# Mutating a nanobody against an Adhaeribacter KTSC domain-containing protein

Target sequence: MNLYDFFGNNHQQRASLVWEQGEFLTIRVSGEYSVCLYSMGNFFAEIWYRIVDNQVDFVRGFKSNALLEPYLELVDLSQIIR

Starting nanobody (VHH): QVQLQESGGGLVQAGGSLRLSCAASGNSIDIIEMGWYRQAPGKEREFVAAINVNGLKIYADSVKGRFTISRDNAKNTVYLQMNSLKPEDTAVYYCASHGPRYWGQGTQVTVSS

Folding the sequences together gives this model.
Amino acid sequence: MNLYDFFGNNHQQRASLVWEQGEFLTIRVSGEYSVCLYSMGNFFAEIWYRIVDNQVDFVRGFKSNALLEPYLELVDLSQIIR
Amino acid sequence: QVQLQESGGGLVQAGGSLRLSCAASGNSIDIIEMGWYRQAPGKEREFVAAINVNGLKIYADSVKGRFTISRDNAKNTVYLQMNSLKPEDTAVYYCASHGPRYWGQGTQVTVSS
Repeated sequence: MNLYDFFGNNHQQRASLVWEQGEFLTIRVSGEYSVCLYSMGNFFAEIWYRIVDNQVDFVRGFKSNALLEPYLELVDLSQIIR
Repeated sequence: QVQLQESGGGLVQAGGSLRLSCAASGNSIDIIEMGWYRQAPGKEREFVAAINVNGLKIYADSVKGRFTISRDNAKNTVYLQMNSLKPEDTAVYYCASHGPRYWGQGTQVTVSS
């Protein structure tokens, strides 16, 4: 599936696709969220979980390597990007 | 489904140590990342520490230098070594996997002054 098809879904549907098809890479913490990063093959996805109750608020998709900057010190992204 | 079983909680004096364990079972993709969250009485739940299968570790600022997360990949078990415990570390500690997607029942840690 490509990123445009992914955006055709609401956040709940996106989370289901990520859980079923994604490869979990790592997490980061941003305020009151645990943010989980996944590879979807042709793009990356983030699931933003509320720490207080585990609810998914947002699911984002992106191709830009610039949006991987928050993860650079957590994982070697050069091997993931290729 | 993932099952998470915590153990090792208890009562300890301030300055003391405890070691928490969490055994996981389930699909390997769902236990690639495991970690700990905690909730103190009257407070919101907060992140404590996480570790992935490659040994990459993340800590909350409040526990850095005092807590160490580690992992036995053969047993799918993570450990939280808690040193120099303070009364403010009193909380229910929850094991989690795949970020906070899967969640254990929690184990009580009480640090007395």

The target site spans strands bearing Phe24, Leu25, Thr26 and Ile27, a loop around Asn54, and a partly helical stretch from Glu73 to Ile80. Numbering is sequential along each chain, without an antibody scheme.

No experiment stands behind these structures or binding outcomes; all are predictions. Each step mutates the parent, the best design so far. The first parent is the starting nanobody, which cannot be placed confidently on the target.

## Step 1: Gly99→Ser

Binder Gly99 sits in CDR3, with no known partners. Computationally, the binder carrying Gly99→Ser binds unfavorably compared with the parent. Its placement stays uncertain, so no contact explains the loss.

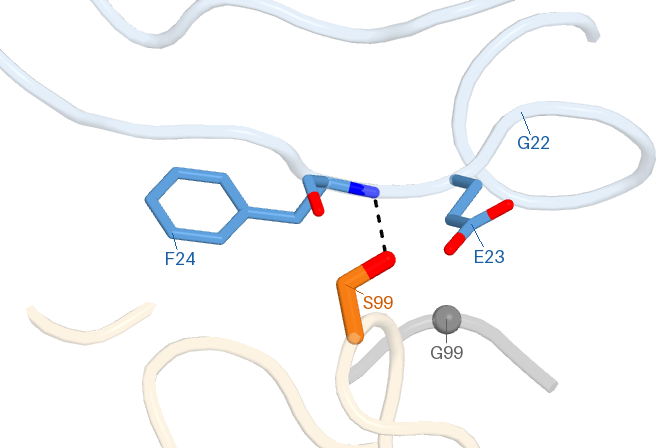
Gly99→Ser near target Gly22, Glu23 and Phe24, with the parent overlaid on the new pose (old side chain gray, new orange, target blue). Each close-up shows one of several predicted models, with close polar atoms joined by dashes; a bond that most other predictions lack is treated as absent in the text.

## Step 2: Val53→Ile and Gly99→Arg

The unplaced parent gains a methyl group in CDR2 and a long cationic side chain in CDR3. The computed outcome is negative for binding. No reliable pose emerges, and the two effects cannot be separated.

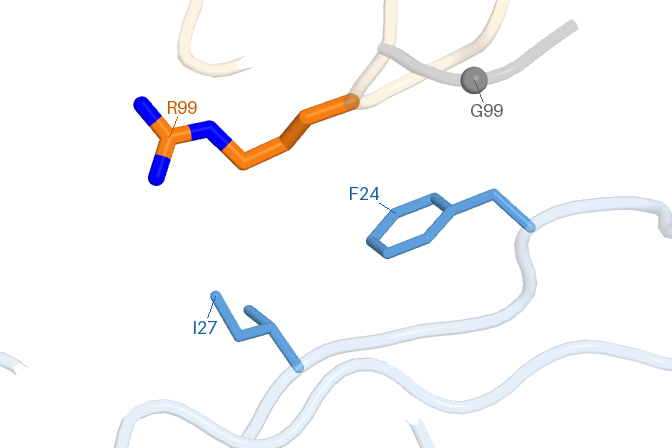
Gly99→Arg near target Phe24 and Ile27, with the parent overlaid on the new pose.

## Step 3: Ile58→Leu and His98→Tyr

Neither binder Ile58 (CDR2) nor His98 (CDR3) has assignable contacts. The double variant is predicted to be a worse binder than the parent. Its pose is too uncertain to suggest why.

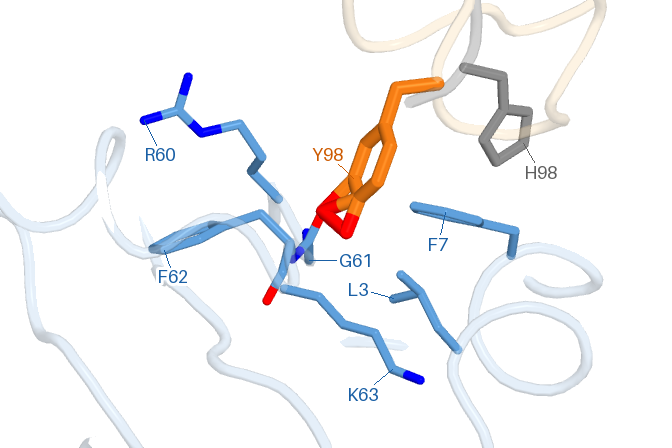
His98→Tyr near target Phe7, Arg60 and Phe62, with the parent overlaid on the new pose.

## Step 4: Arg101→Asn

Binder Arg101, a CDR3 residue with unknown partners, becomes shorter and neutral. Grafting this mutation onto the parent loosens its predicted grip. Again there is no dependable interface to interpret.

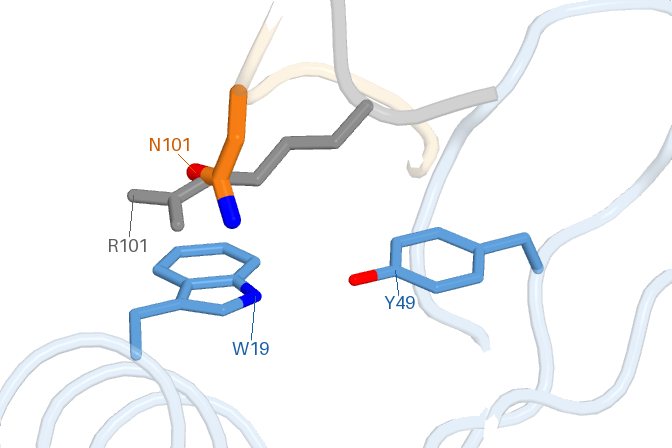
Arg101→Asn with target Trp19 and Tyr49.

## Step 5: Ile58→Gly

Binder Ile58, still without defined contacts, loses its side chain. The expectation is that this weakens binding relative to the parent. Glycine may make CDR2 floppier, but no trustworthy pose supports that idea.

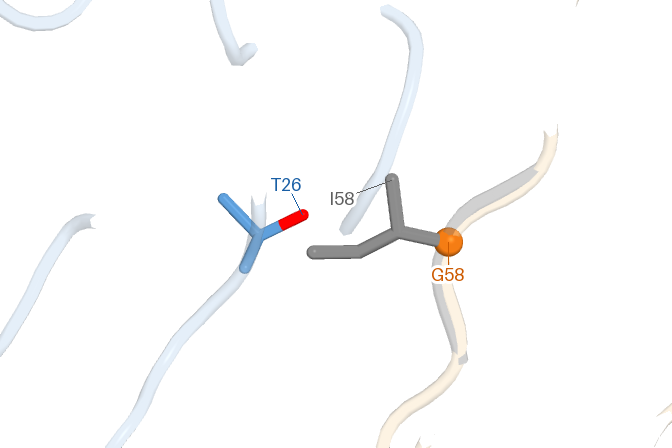
Ile58→Gly near target Thr26, with the parent overlaid on the new pose.

## Step 6: Val53→Ile and Asn54→Phe

Two CDR2 neighbors in the unplaced binder become larger and more hydrophobic. Computationally, the pair binds favorably compared with the parent, and both mutations are carried forward.

Neither new side chain holds a steady contact with the target, so direct packing does not explain the gain. Ile53 also appears in the unsuccessful step 2, but neither mutation is tested alone.

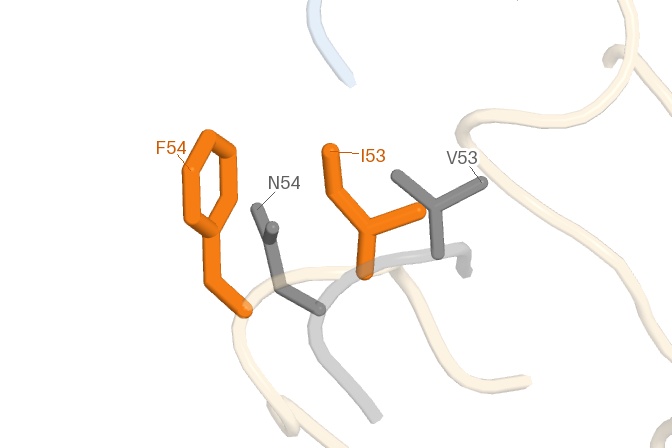
Val53→Ile and Asn54→Phe, with no target residue near enough to draw.

## Step 7: Ile32→Arg

Binder Ile32 in CDR1 grazes target Phe24 and Leu25. Against the parent, the computed outcome for arginine is negative for binding. The pose becomes uncertain, perhaps because a long charged group suits these nonpolar neighbors poorly.

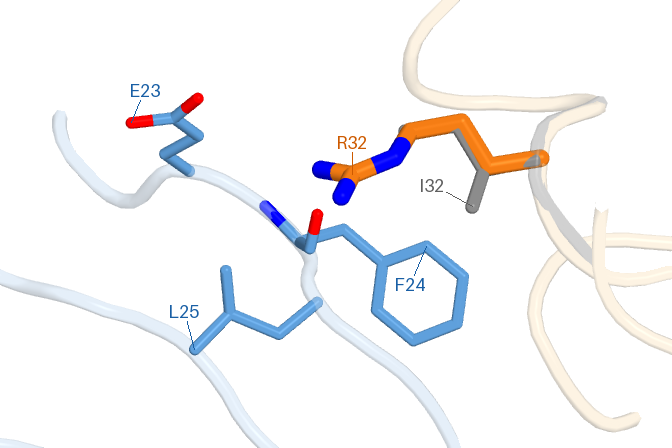
Ile32→Arg overlaid on the parent's pose, near target Glu23, Phe24 and Leu25.

## Step 8: Lys57→Pro

Binder Lys57 in CDR2 has no lasting target contact. The proline variant is predicted to be a far better binder, and becomes the parent.

Pro57 has no steady partner either, but its neighbors gain some. Binder Asn52 now rests on target Thr26, Ile53 on target Leu25, and Phe54 on target Val75, while binder Glu33 leaves target Ile27. Proline restricts backbone rotation, so it plausibly holds CDR2 in a shape that presents these side chains.

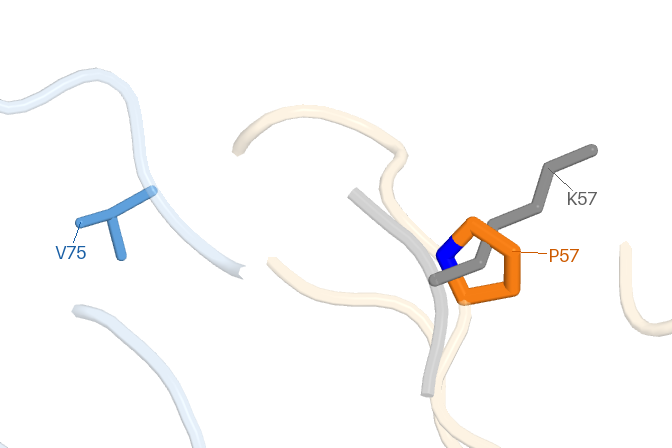
Lys57→Pro with target Val75.

## Step 9: His98→Tyr

Binder His98 lies against target Phe24. Grafting tyrosine onto the parent here greatly loosens its predicted grip.

Tyr98 keeps Phe24, reaches target Ile27 and Cys36, and makes a backbone hydrogen bond to target Tyr38. Binder Arg101 engages target Tyr49 and Asn54, but binder Pro100 loses both, and framework Arg45 loses its hydrogen bond to that asparagine. The larger ring may displace CDR3 at a cost exceeding its local gains.

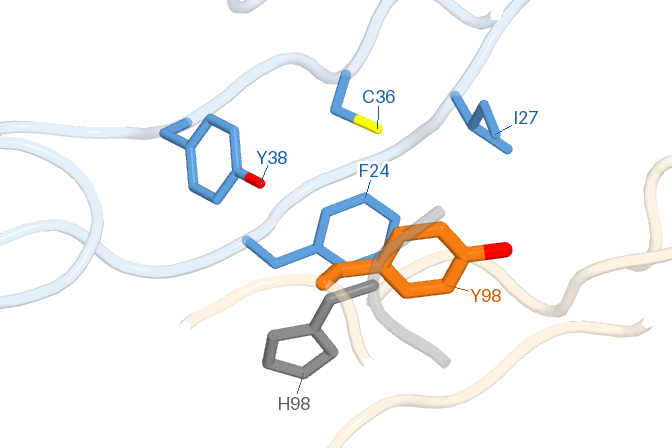
His98→Tyr with target Phe24, Ile27, Cys36 and Tyr38.

## Step 10: Glu33→Tyr and Gly99→Pro

Binder Glu33 in CDR1 leans on target Phe24, while Gly99 skims target Phe24, Ile27 and Cys36. The pair is expected to weaken binding sharply relative to the parent. The binder can no longer be placed reliably. Either added bulk or a constrained CDR3 backbone could be responsible.

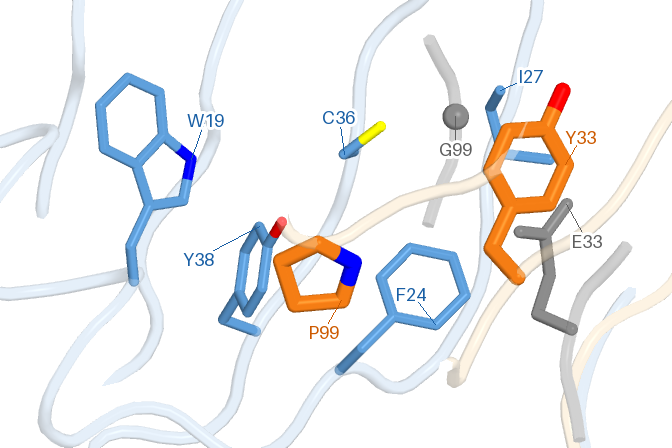
Glu33→Tyr and Gly99→Pro with target Trp19, Phe24, Ile27 and Cys36.

## Step 11: His98→Ser

The binder's histidine ring, resting on target Phe24, gives way to a small hydroxyl side chain. Computationally, this variant binds unfavorably compared with the parent.

Ser98 still meets Phe24, and binder Pro100 adds target Ser34. Serine probably covers the aromatic ring less well. Together with step 9, this suggests that histidine's intermediate size fits.

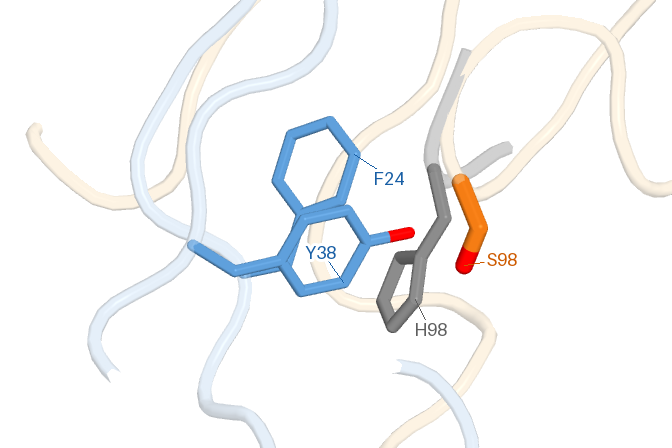
His98→Ser with target Phe24 and Tyr38.

## Step 12: Pro100→Val

Binder Pro100 in CDR3 sits against target Tyr49 and Asn54. The computed outcome versus the parent is negative for binding.

Val100 keeps both partners and adds a backbone hydrogen bond to target Asn54. Binder Glu33 and Phe47 reach target Ile27, and Arg45 bonds to the backbone of target Ile51. These gains do not explain the decline; lost loop rigidity might.

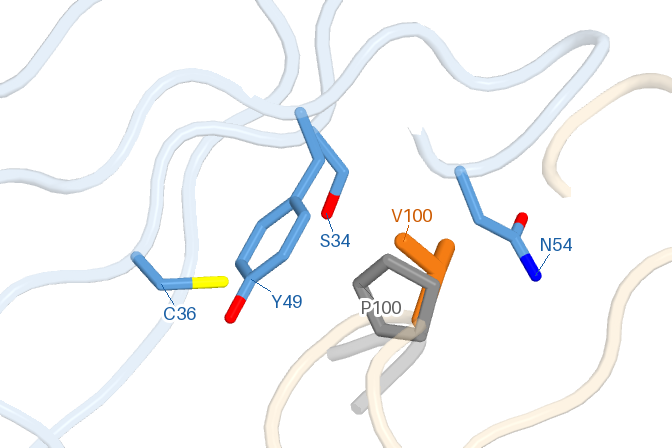
Pro100→Val with target Ser34, Cys36, Tyr49 and Asn54.

## Step 13: Phe54→Ile

Binder Phe54 nestles against target Val75, Asp76 and Ile80. The isoleucine variant is predicted to be a far worse binder than the parent.

Ile54 only brushes target Gln79. Binder Asn52 loses its packing and hydrogen bond with target Thr26, plus its bond to the backbone of target Leu74. New contacts from binder Glu33 and Ile58 to target Ile27, and from His98 to target Tyr38, do not compensate. Hydrophobicity alone seems insufficient: the ring's reach and flat face likely anchor CDR2.

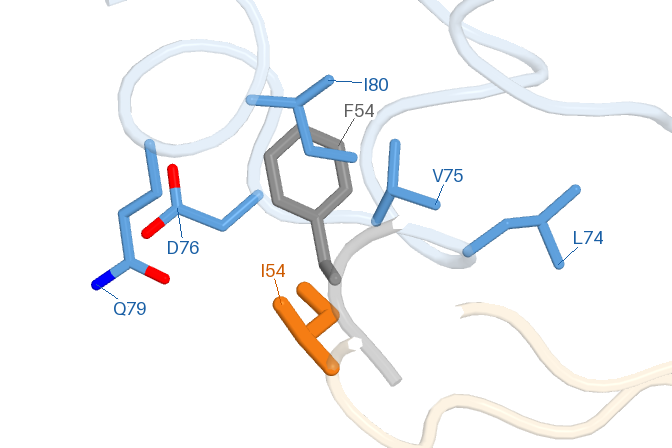
Phe54→Ile with target Val75, Asp76, Gln79 and Ile80.

## Step 14: Ile58→Thr

Binder Ile58 presses against target Leu74. Grafting threonine onto the parent loosens its modelled grip. Thr58 makes only glancing contact with target Ile27 and Leu74, suggesting that a shorter, more polar side chain covers the leucine poorly.

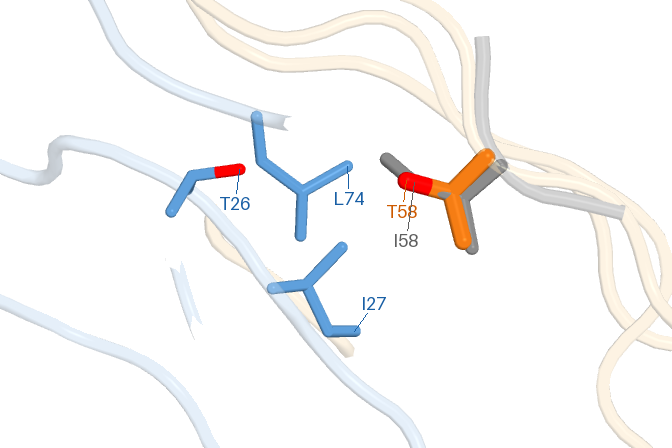
Ile58→Thr with target Thr26, Ile27 and Leu74.

## Step 15: Ala50→Val

Binder Ala50, at the start of CDR2, just reaches target Ile27. Valine is expected to bind much more weakly than the parent. The pose becomes unreliable, possibly because branching close to the backbone crowds this spot.

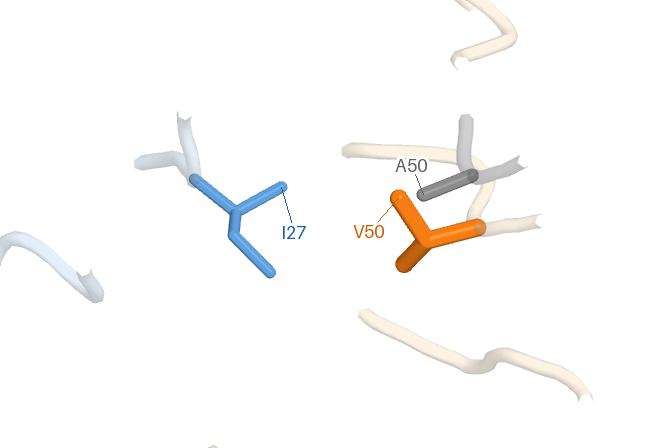
Ala50→Val with target Ile27.

## Step 16: Leu56→Asn

Binder Leu56 in CDR2 rests on target Leu74. Computationally, the asparagine variant binds favorably compared with the parent, and replaces it.

Asn56 retains the packing and adds a hydrogen bond to the Leu74 backbone, the likely source of the gain. Even a hydrophobic target residue offers polar main-chain atoms, which an amide can engage and a leucine side chain cannot.

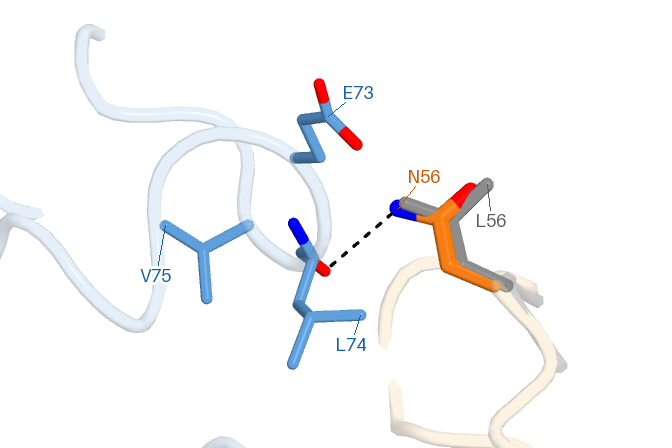
Leu56→Asn with target Glu73, Leu74 and Val75.

## Step 17: Ala50→Phe

Binder Ala50 still lightly touches target Ile27. Against the new parent, the computed outcome for phenylalanine is negative for binding.

Phe50 contacts target Phe24 and Ile27, and framework Phe47 also gains Ile27. The extra packing does not account for the loss, though accommodating the ring may strain the interface.

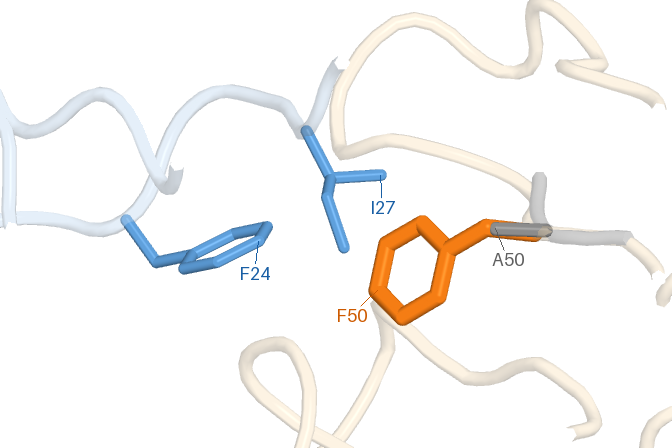
Ala50→Phe with target Phe24 and Ile27.

## Step 18: His98→Tyr and Gly99→Arg

Binder His98 meets target Phe24, and Gly99 lies just within reach of target Phe24, Ile27 and Cys36. The double variant is predicted to be a far worse binder than the parent. No convincing pose remains, consistent with overcrowding where CDR3 meets the strands.

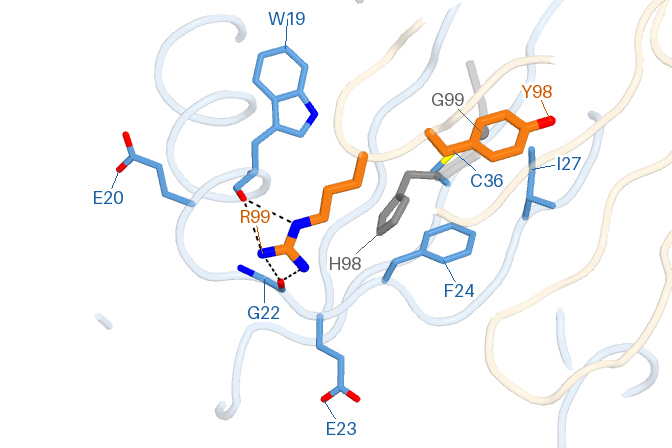
His98→Tyr and Gly99→Arg with target Trp19, Phe24, Ile27 and Cys36.

## Step 19: Gly99→Arg

Binder Gly99, grazing those same three target residues, now changes alone. Grafting arginine onto the parent greatly loosens its predicted grip. Placement is again uncertain, so arginine is damaging even without Tyr98. Since serine also fares worse in step 1, this position may need glycine's small size or backbone freedom.

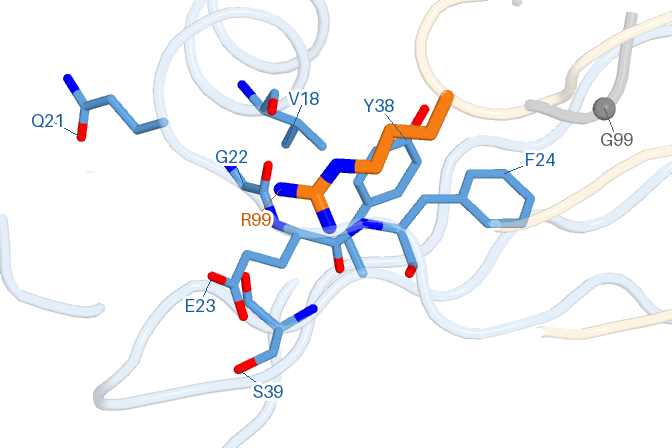
Gly99→Arg overlaid on the parent's pose, near target Gln21, Glu23, Phe24 and Tyr38.

## What the predictions favor

The best design comes from step 16 and carries Val53→Ile, Asn54→Phe, Leu56→Asn and Lys57→Pro. It is predicted to bind far better than the start, with moderate confidence in its interface.

Final sequence: QVQLQESGGGLVQAGGSLRLSCAASGNSIDIIEMGWYRQAPGKEREFVAAINIFGNPIYADSVKGRFTISRDNAKNTVYLQMNSLKPEDTAVYYCASHGPRYWGQGTQVTVSS

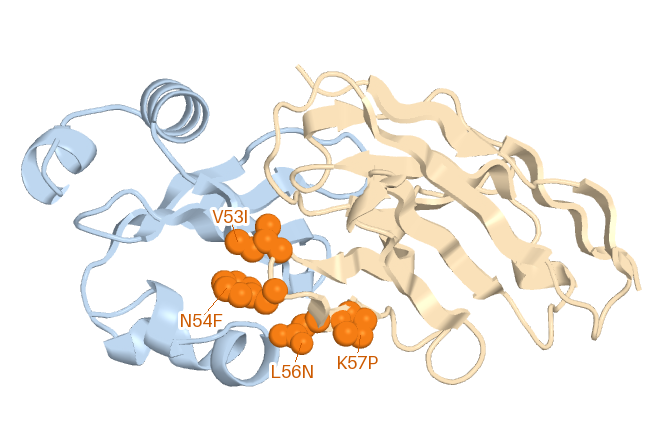
The final complex, with the target pale blue, the binder pale orange and the mutated side chains as orange spheres.

In CDR2, the predictions favor an aromatic Phe54 against target Leu25, Val75, Asp76 and Ile80, flanked by hydrophobic Ile53 on target Leu25 and Ile58 on target Leu74. Binder Asn52 and Asn56 supply hydrogen bonds to the Leu74 backbone, with Asn52 also bonding to target Thr26. Pro57 appears to support this arrangement indirectly.

Elsewhere, they favor keeping the starting residues. Binder Glu33 and His98 cover target Phe24, Pro100 meets target Tyr49 and Asn54, and Arg101 lies on target Trp19. Framework Tyr37 and Arg45 hydrogen-bond to target Ser34 and Asn54 respectively, while framework Glu44, Phe47 and Trp103 add packing.

The predictions disfavor enlarging binder Ala50 or Gly99, placing arginine at 32, shrinking Phe54 or Ile58, and replacing His98 or Pro100. Extra packing on target Ile27 repeatedly accompanies weaker predicted binding, so added contacts are worth less here than a well-shaped CDR2 and an undisturbed CDR3.